# Mutating an antibody Fv against a SirA family protein

The target is a SirA family protein from Alphaproteobacteria: MAPDEEQFLDATSLKCPLPVLKAKKTLKMMQEGKTLRVISTDPGSVRDFTHFCETTGNKLIEAVEGDGIFTFRICKGVGV

The starting heavy chain (HC) and light chain (LC) variable domains, each numbered sequentially, are: VH: QVQLQQPGAELVKPGTSMKLSCKASGYGYRLLNLHWVKQRPGQGLEWIGMILPIVGKTKYNENFKSKATLTVDKSSSTAYMQFSSLTSEDSAVYYCVRLVGFLLKKNEYDYYWGQGTTLTVSS VL: DIVLTQSPASLAVSLGQRATISCRASESVSYGGFPRLHWYQQKPGQPPKLLIFRSSEPLSGIPVRFSGSGSRTDFTLTINPVEADDVATYYCHQHNLFTSTFGSGTKLEIK

Predicted structure:
């Protein structure tokens, strides 16, 4: 399925907690059910995004690491 | 499942320029750090460079900076490597590659190698 | 750029014996707490196949006779015992934030 309406956040120069804070700001403006893709190079972002999604009700539908490049795909939760 | 589709063979004359394609099928946007690798007959693997398709960010092996240009067409999920002025030294198999990645939620890894394009540059 | 020096260039080993392949990095390949050094096997006419990721973690389905070890700059792939199906060229590989390097390869033969 092509994510032609997917929002994107390049956080590759940011350290925790900035990737999550910027993702939170972006998700706030998004429609329910739309997805946000985040790219980070900070390993701490794995824990941060996992916790963020668990506590806010946004769904972490994909998390991938490719030798120091971390990619997250987050679905804006219902009623969030 | 993600697949990287490359033409099997290309035959070209010296001095021309050309573009090798690598089409991602299936779950294409998972190809966030796509690499190109050269292998001459009977020789080892040479990393050419990488592109991060969603932002178009590239990095090149110094030996290939003047030879190759990496691009992506996001609408068709196709990556390209364009050669400047081909010589017989460029005859090789060229792979487009998703080098090893780790699927953090599943505690699994992924990697994908195209079948490779055999490029023959002949006078 | 990180240079990977692989040795030996070729290795002949009797069936049932141990093969040891070295990979030395010009600087540490660790990032985020993991060594970013991987091992590939390549048989003629095929793309490389990933065996070991992050120095010591075998992929699912890889025979237990393949193992990896090492840290920082010095890494080893061990095949014990060597079987006929192991005739191939082995490459170490590192990827450190947007860049990648392969070792020169070690050709394993049965003697």
């Amino acid at each position: 399925m092509a994510p032609d309406e997917e929002q994107f956040l390049d956080a590759t120069s940011l350290k925790c907690p900035l990737p999550v804070l910027k993702a939170k700001k972006t998700l706030k403006m998004m429609q329910e059910g739309k997805t946000l893709r985040v790219i980070s190079t900070d390993p701490g972002s794995v824990r941060d995004f996992t916790h963020f999604c668990e506590t806010t009700g946004n769904k972490l539908i994909e998390a991938v690491e490719g030798d120091g490049i971390f990619t997250f795909r987050i679905c804006k939760g219902v009623g969030v | 499942q993600v697949q990287l589709q490359q033409p099997g063979a290309e035959l070209v004359k010296p001095g021309t320029s050309m573009k090798l394609s690598c089409k991602a099928s299936g779950y294409g946007y998972r190809l966030l750090n796509l690499h190109w690798v050269k292998q001459r007959p009977g020789q080892g693997l040479e990393w050419i460079g990488m592109i991060l398709p969603i932002v178009g960010k590239t990095k090149y092996n110094e030996n290939f900076k003047s030879k190759a240009t990496l691009t992506v067409d996001k609408s068709s999920s196709t990556a390209y490597m364009q050669f400047s002025s081909l010589t017989s030294e460029d005859s090789a198999v060229y792979y487009c590659v998703r080098l090893v990645g780790f699927l953090l939620k599943k505690n699994e890894y992924d990697y994908y190698w195209g079948q490779g394009t055999t490029l023959t540059v002949s006078s | 750029d990180i240079v990977l020096t692989q040795s030996p260039a070729s290795l002949a080993v009797s069936l049932g014996q141990r093969a040891t392949i070295s990979c030395r990095a010009s600087e540490s390949v660790s990032y985020g707490g993991f060594p970013r050094l991987h091992w590939y096997q390549q048989k003629p006419g095929q793309p490389p196949k990933l065996l070991i990721f992050r120095s010591s973690e075998p992929l699912s389905g890889i025979p237990v006779r393949f193992s990896g070890s090492g840290s920082r700059t010095d890494f080893t792939l061990t095949i014990n015992p060597v079987e006929a199906d192991d005739v191939a060229t082995y490459y170490c590989h590192q990827h450190n934030l947007f860049t990648s390097t392969f070792g020169s390869g070690t050709k394993l033969e049965i003697k």

Nothing here is measured in a lab, and every structure and outcome is a computational prediction.

Trial 1. The predicted outcome for HC p.Arg30Leu with HC p.Asn33Pro, taking the starting design as the baseline, is a wash. In CDR-H1, Arg30 forms a salt bridge with target Glu62 that uncharged leucine cannot keep, while position 33 only grazes the target before and after. HC Leu31 takes over from HC Ile54 against target Arg37. The salt bridge seems dispensable in this pairing, and neither mutation is kept.

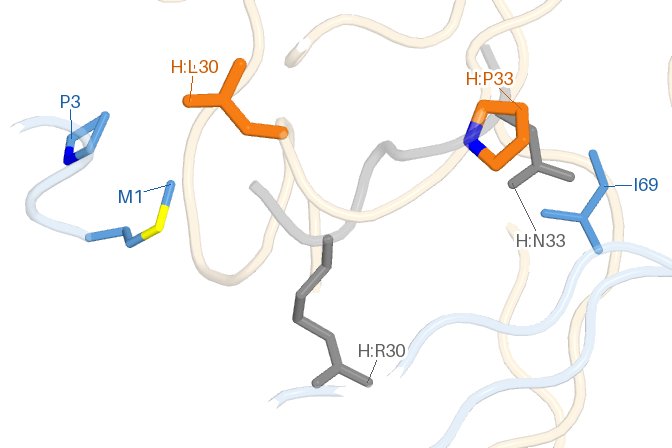
HC p.Arg30Leu and p.Asn33Pro near target Met1, Pro3 and Ile69, with the old binder overlaid on the new pose, old side chains gray, new ones orange and target residues blue. Each close-up shows one of several predicted models, with close polar atoms joined by dashes; the text goes by what most predictions agree on, which may be fewer bonds.

Trial 2. LC p.Phe98Gln leaves predicted binding about unchanged. The CDR-L3 phenylalanine rests against target Ile69, whereas polar glutamine finds no lasting partner. New hydrogen bonds, from HC Tyr27 to target Arg37 and from HC His35 to target Asp67, may offset the lost packing. The baseline stands.

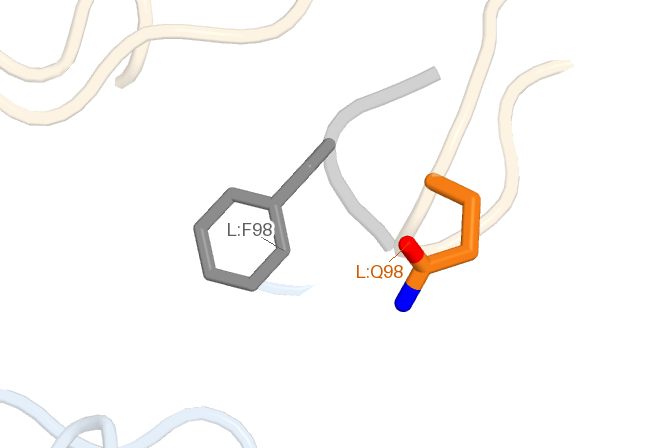
LC p.Phe98Gln, with the old binder overlaid on the new pose and no target residue near enough to draw.

Trial 3. Predicted affinity for the variant with HC p.Tyr29Trp and LC p.Leu97Ile goes up. In CDR-H1, Tyr29 only brushes the target and tryptophan makes no stable contact. In CDR-L3, isoleucine meets target Thr41 and Gly68 just as leucine does. The gain may therefore be indirect: HC Leu31 settles against target Arg37, while HC Asn33 and His35 engage target Asp67. Neither mutation can be credited alone, and both enter the baseline.

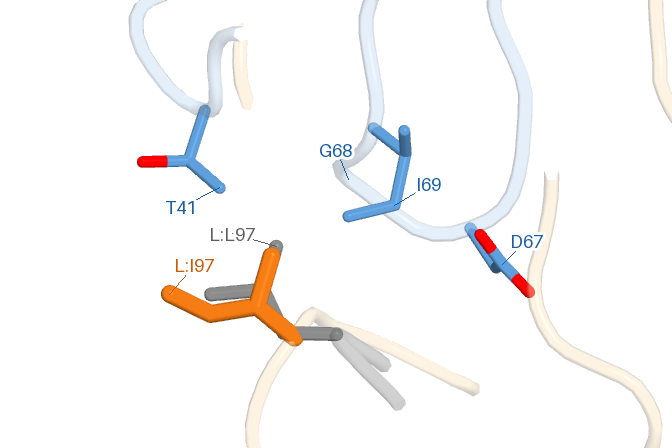
LC p.Leu97Ile beside target Thr41, Asp67, Gly68 and Ile69.

Trial 4. HC p.Ile54Leu with LC p.His95Thr is predicted to bind on par with the baseline. The CDR-H2 leucine keeps a hydrophobic contact with target Phe8 and trades target Ile39 for Arg37. In CDR-L3, the smaller threonine still touches target Asp67 but loses Gly66. A new backbone hydrogen bond between LC Ile97 and target Asp67 may compensate. Neither mutation is carried forward.

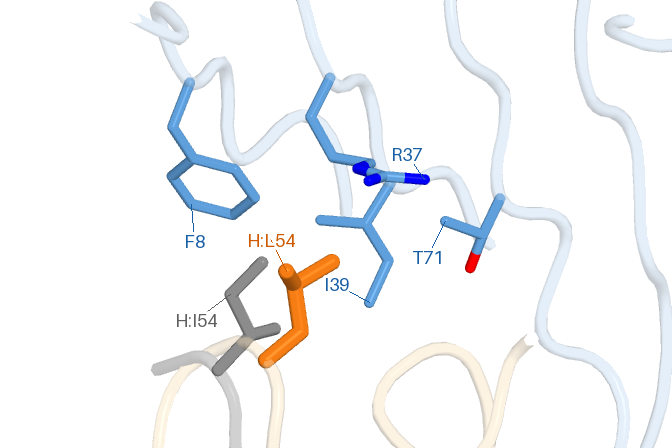
HC p.Ile54Leu among target Phe8, Arg37, Ile39 and Thr71.

Trial 5. HC p.Tyr27Ala with HC p.Ile54Ser is worth a look, because it impairs predicted binding. Tyr27 in CDR-H1 hydrogen-bonds to target Arg37, Glu62 and Arg73, and alanine, lacking both ring and hydroxyl, loses them all. Serine at HC 54 still meets target Phe8 but no longer Ile39. The lost polar network or the thinner hydrophobic packing could be responsible, and the pair is dropped.

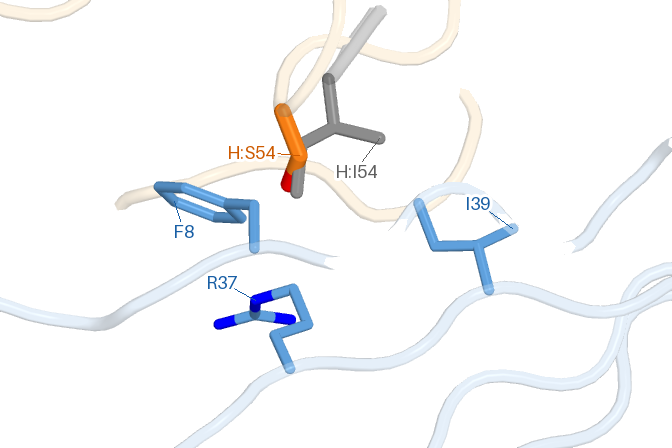
HC p.Ile54Ser with target Phe8, Arg37 and Ile39.

Trial 6. The computed outcome for LC p.His95Lys, compared with the baseline, is a loss. Histidine lies against target Gly66 and Asp67; lysine gives up Gly66 but forms a salt bridge with Asp67. Meanwhile, the backbone bond to target Glu65 moves from HC Phe102 to Gly101, and the one between HC Leu104 and target Ala63 disappears. The attractive charge pair apparently cannot pay for this rearrangement, so histidine stays.

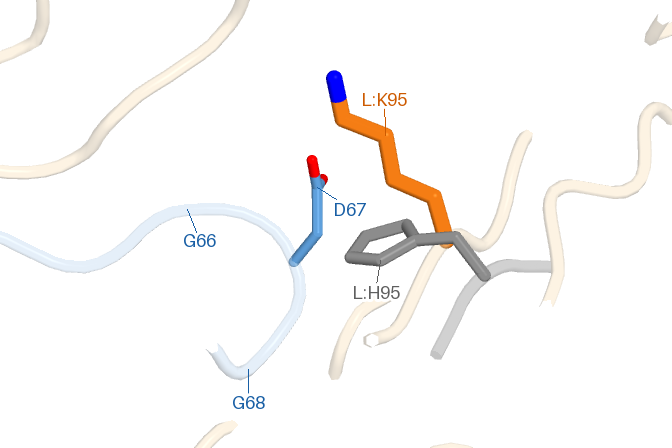
LC p.His95Lys beside target Gly66, Asp67 and Gly68.

Trial 7. LC p.Phe98Gln, now made on the baseline from trial 3, strengthens predicted binding. Neither side chain holds a target contact, so direct interactions do not explain the result. Elsewhere, HC His35 packs against target Asp67, and LC Tyr31 moves its hydrogen bond from the backbone of target Thr41 to that of Gly68. Unlike in trial 2, phenylalanine has no contact with target Ile69 to surrender, which may explain the difference. The mutation joins the baseline.

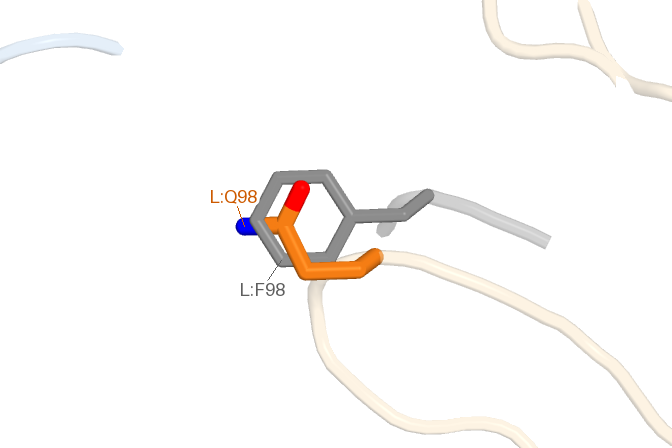
LC p.Phe98Gln, with no target residue close enough to show.

Trial 8. Predicted affinity for the variant with HC p.Gly101Val and LC p.Ile97Gly rises. In CDR-H3, glycine only skims target Glu65 and Gly66, whereas valine packs against Glu65 and pairs with its backbone. Branched valine favors an extended conformation, which plausibly suits lying alongside a target strand. LC Ile97 by now makes only glancing contacts, so removing its side chain may cost little. Both mutations are kept, although their contributions cannot be separated.

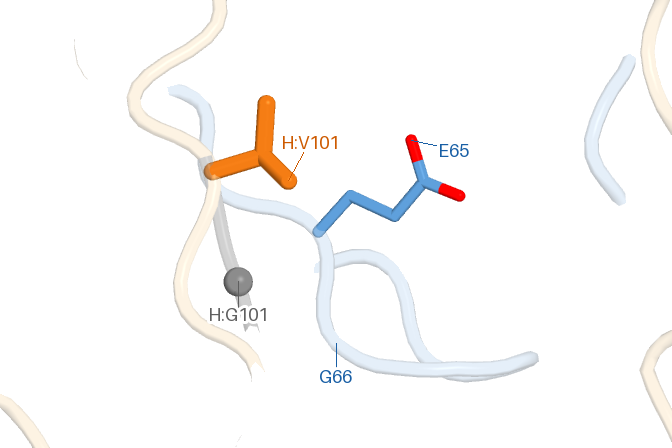
HC p.Gly101Val next to target Glu65 and Gly66.

Trial 9. HC p.Leu52Ile with HC p.Val100Glu is expected to give a poorer binder than the baseline. Position 52 in CDR-H2 contacts target Ile69 either way. The CDR-H3 glutamate gains packing against target Val64 but brings negative charge toward an acidic strand, and HC Tyr27 loses its hydrogen bonds to target Arg37 and Glu62. Repulsion and those lost bonds are both plausible causes. The baseline is unchanged.

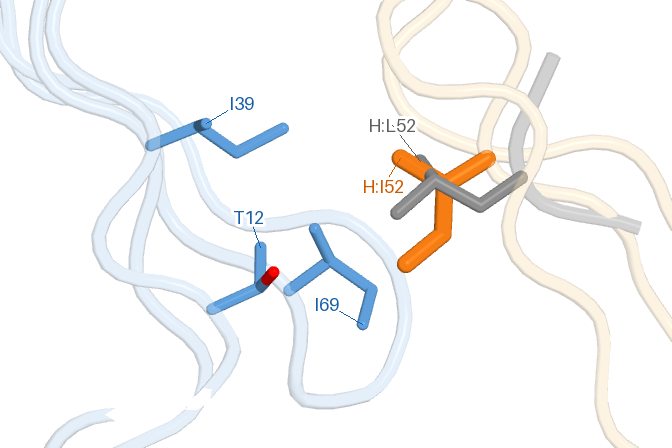
HC p.Leu52Ile with target Thr12, Ile39 and Ile69.

Trial 10. HC p.Val55Thr with LC p.His95Ser deserves a look, because it sharply impairs modelled binding. Position 55 in CDR-H2 stays at the fringe of the interface, near target Asp10. The short serine loses histidine's packing against target Asp67, and LC Tyr31 loses its own against target Gly68 and Phe70. The light chain's hold around this target loop appears to loosen, and both mutations are discarded.

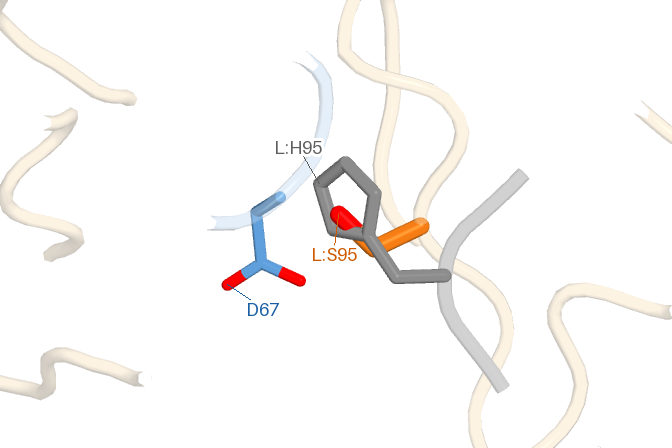
LC p.His95Ser beside target Asp67.

Trial 11. The predicted outcome for LC p.His95Ser alone, against the same baseline, is a loss. Serine hydrogen-bonds to target Asp67, but that seems a poor substitute for the packing of histidine's ring. The drop is smaller than in trial 10, suggesting that HC p.Val55Thr adds to the damage there. Histidine is retained.

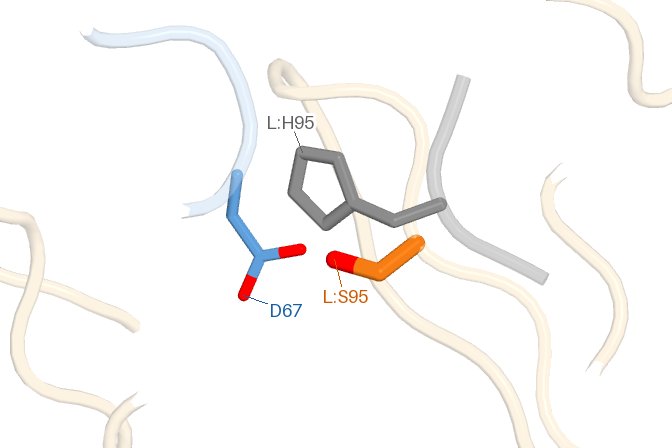
LC p.His95Ser and target Asp67.

Trial 12. HC p.Leu99Asn with HC p.Val100Glu weakens predicted binding. Leu99 in CDR-H3 covers target Gly66 and Asp67, which polar asparagine only brushes. Glutamate again reaches target Val64, and HC Tyr27 again lets go of target Glu62. The echo of trial 9 casts suspicion on glutamate, though neither trial isolates it. Despite a new salt bridge from LC Arg54 to target Glu65, the pair is not kept.

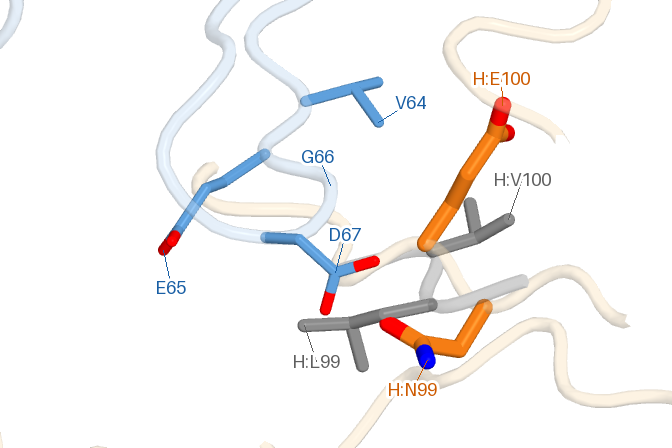
HC p.Leu99Asn and p.Val100Glu along target Val64, Glu65, Gly66 and Asp67.

Trial 13. Predicted affinity for the variant with HC p.Tyr27Ser and HC p.Leu103Tyr goes down. The new CDR-H3 tyrosine preserves leucine's contacts with target Val46, Ala63, Val64 and Glu65, and adds a hydrogen bond to Glu65. Serine at HC 27, however, loses target Arg37, Glu62 and Val64, while HC Tyr111 releases target Asp67. As in trial 5, shortening HC Tyr27 is a plausible but unproven cause. The baseline holds.

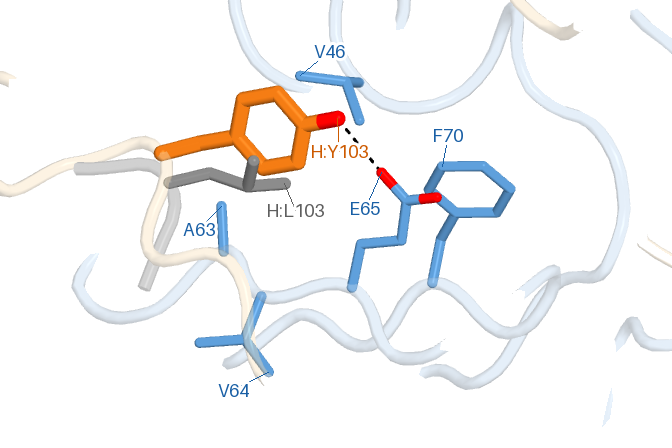
HC p.Leu103Tyr among target Val46, Ala63, Val64, Glu65 and Phe70.

Trial 14. LC p.Tyr31Val is predicted to make a poorer binder than the baseline. This CDR-L1 tyrosine lies against target Pro43, Gly68 and Phe70 and hydrogen-bonds to the backbone of target Thr41. Valine, shorter and without a hydroxyl, scarcely reaches Pro43. This single mutation suggests that hydrophobicity alone is not enough here, and tyrosine stays.

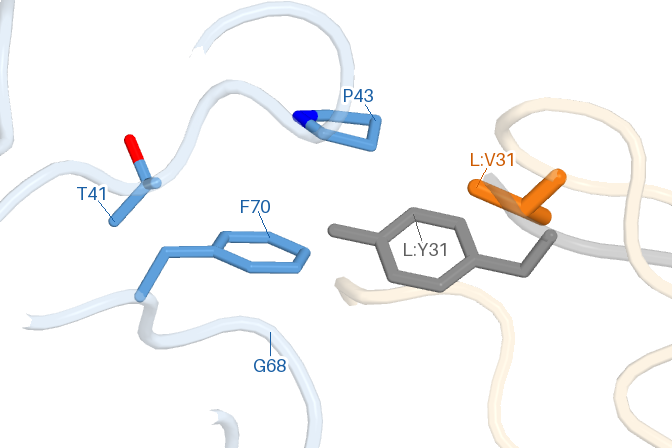
LC p.Tyr31Val with target Thr41, Pro43, Gly68 and Phe70.

Trial 15. HC p.Arg30Leu with HC p.Leu31Asn merits a look, because it reduces computed binding. Position 30 in CDR-H1 has no lasting target partner in either form. Asparagine keeps Leu31's contact with target Arg37 and adds Ile39 and Thr71, though a polar amide may sit poorly against isoleucine. Elsewhere, HC Leu99 loses target Gly66 and HC Tyr111 loses target Asp67, which may outweigh the added contacts. Neither mutation is adopted.

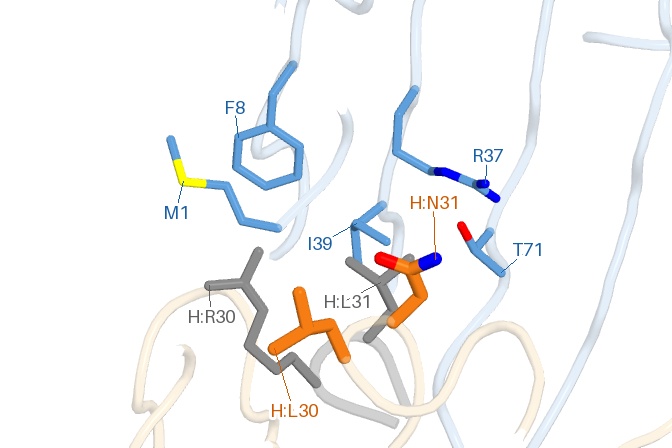
HC p.Leu31Asn and p.Arg30Leu near target Phe8, Arg37, Ile39 and Thr71.

Trial 16. The modelled outcome for HC p.Leu31Asn with HC p.Leu99Asn, relative to the baseline, is a loss. HC position 31 still meets target Arg37, while HC position 99 exchanges packing against target Gly66 and Asp67 for a hydrogen bond to Asp67. HC Tyr111 loses its own bond to that aspartate. A polar contact again seems not to replace packing, though either mutation could contribute. Both are left out.

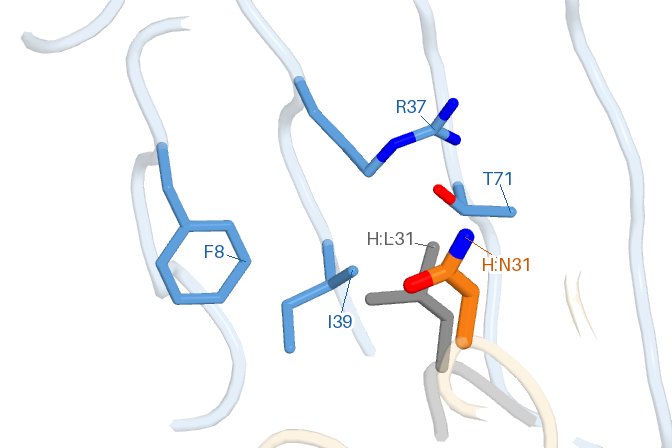
HC p.Leu31Asn with target Phe8, Arg37, Ile39 and Thr71.

The best design is the baseline from trial 8, predicted to bind far better than the start. Relative to the starting sequence, it carries HC p.Tyr29Trp, HC p.Gly101Val, LC p.Leu97Gly and LC p.Phe98Gln: VH: QVQLQQPGAELVKPGTSMKLSCKASGYGWRLLNLHWVKQRPGQGLEWIGMILPIVGKTKYNENFKSKATLTVDKSSSTAYMQFSSLTSEDSAVYYCVRLVVFLLKKNEYDYYWGQGTTLTVSS VL: DIVLTQSPASLAVSLGQRATISCRASESVSYGGFPRLHWYQQKPGQPPKLLIFRSSEPLSGIPVRFSGSGSRTDFTLTINPVEADDVATYYCHQHNGQTSTFGSGTKLEIK

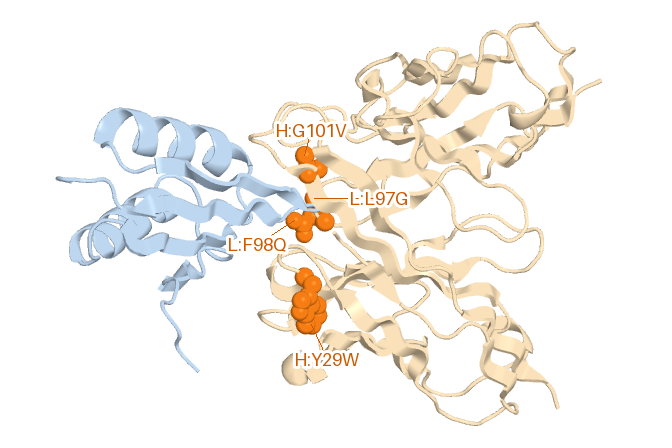
The whole final complex, with the target pale blue, the binder pale orange and side chains that differ from the start as orange spheres.

The predictions favor a binder that lies along the target strand from Leu60 to Gly66 and encloses the loop at Asp67. Nonpolar CDR-H3 residues suit the strand: HC Val101 and Leu103 pair with the backbone of target Glu65 and Ala63, while HC Phe102 and Leu104 add packing. Around target Asp67, the favored arrangement combines packing from LC His95 and HC Leu99 with hydrogen bonds from HC Asn33, His35 and Tyr111.

On the flanks, the predictions favor tyrosines at HC 27 and LC 31, which offer reach, a ring and a hydroxyl together. Hydrophobic HC Leu52 and Ile54 cover target Ile69 and Phe8, and LC Arg36 supplies a positive partner for target Glu65. Large hydrophobic side chains appear unnecessary at LC 97 and 98.

The clearest things to avoid are valine at LC 31 and lysine or serine at LC 95, even though the latter two can bond to target Asp67. With less certainty, because they appear only in pairs, the predictions also disfavor small residues at HC 27, glutamate at HC 100, and polar replacements for the aliphatic side chains at HC 31, 54, 55 and 99.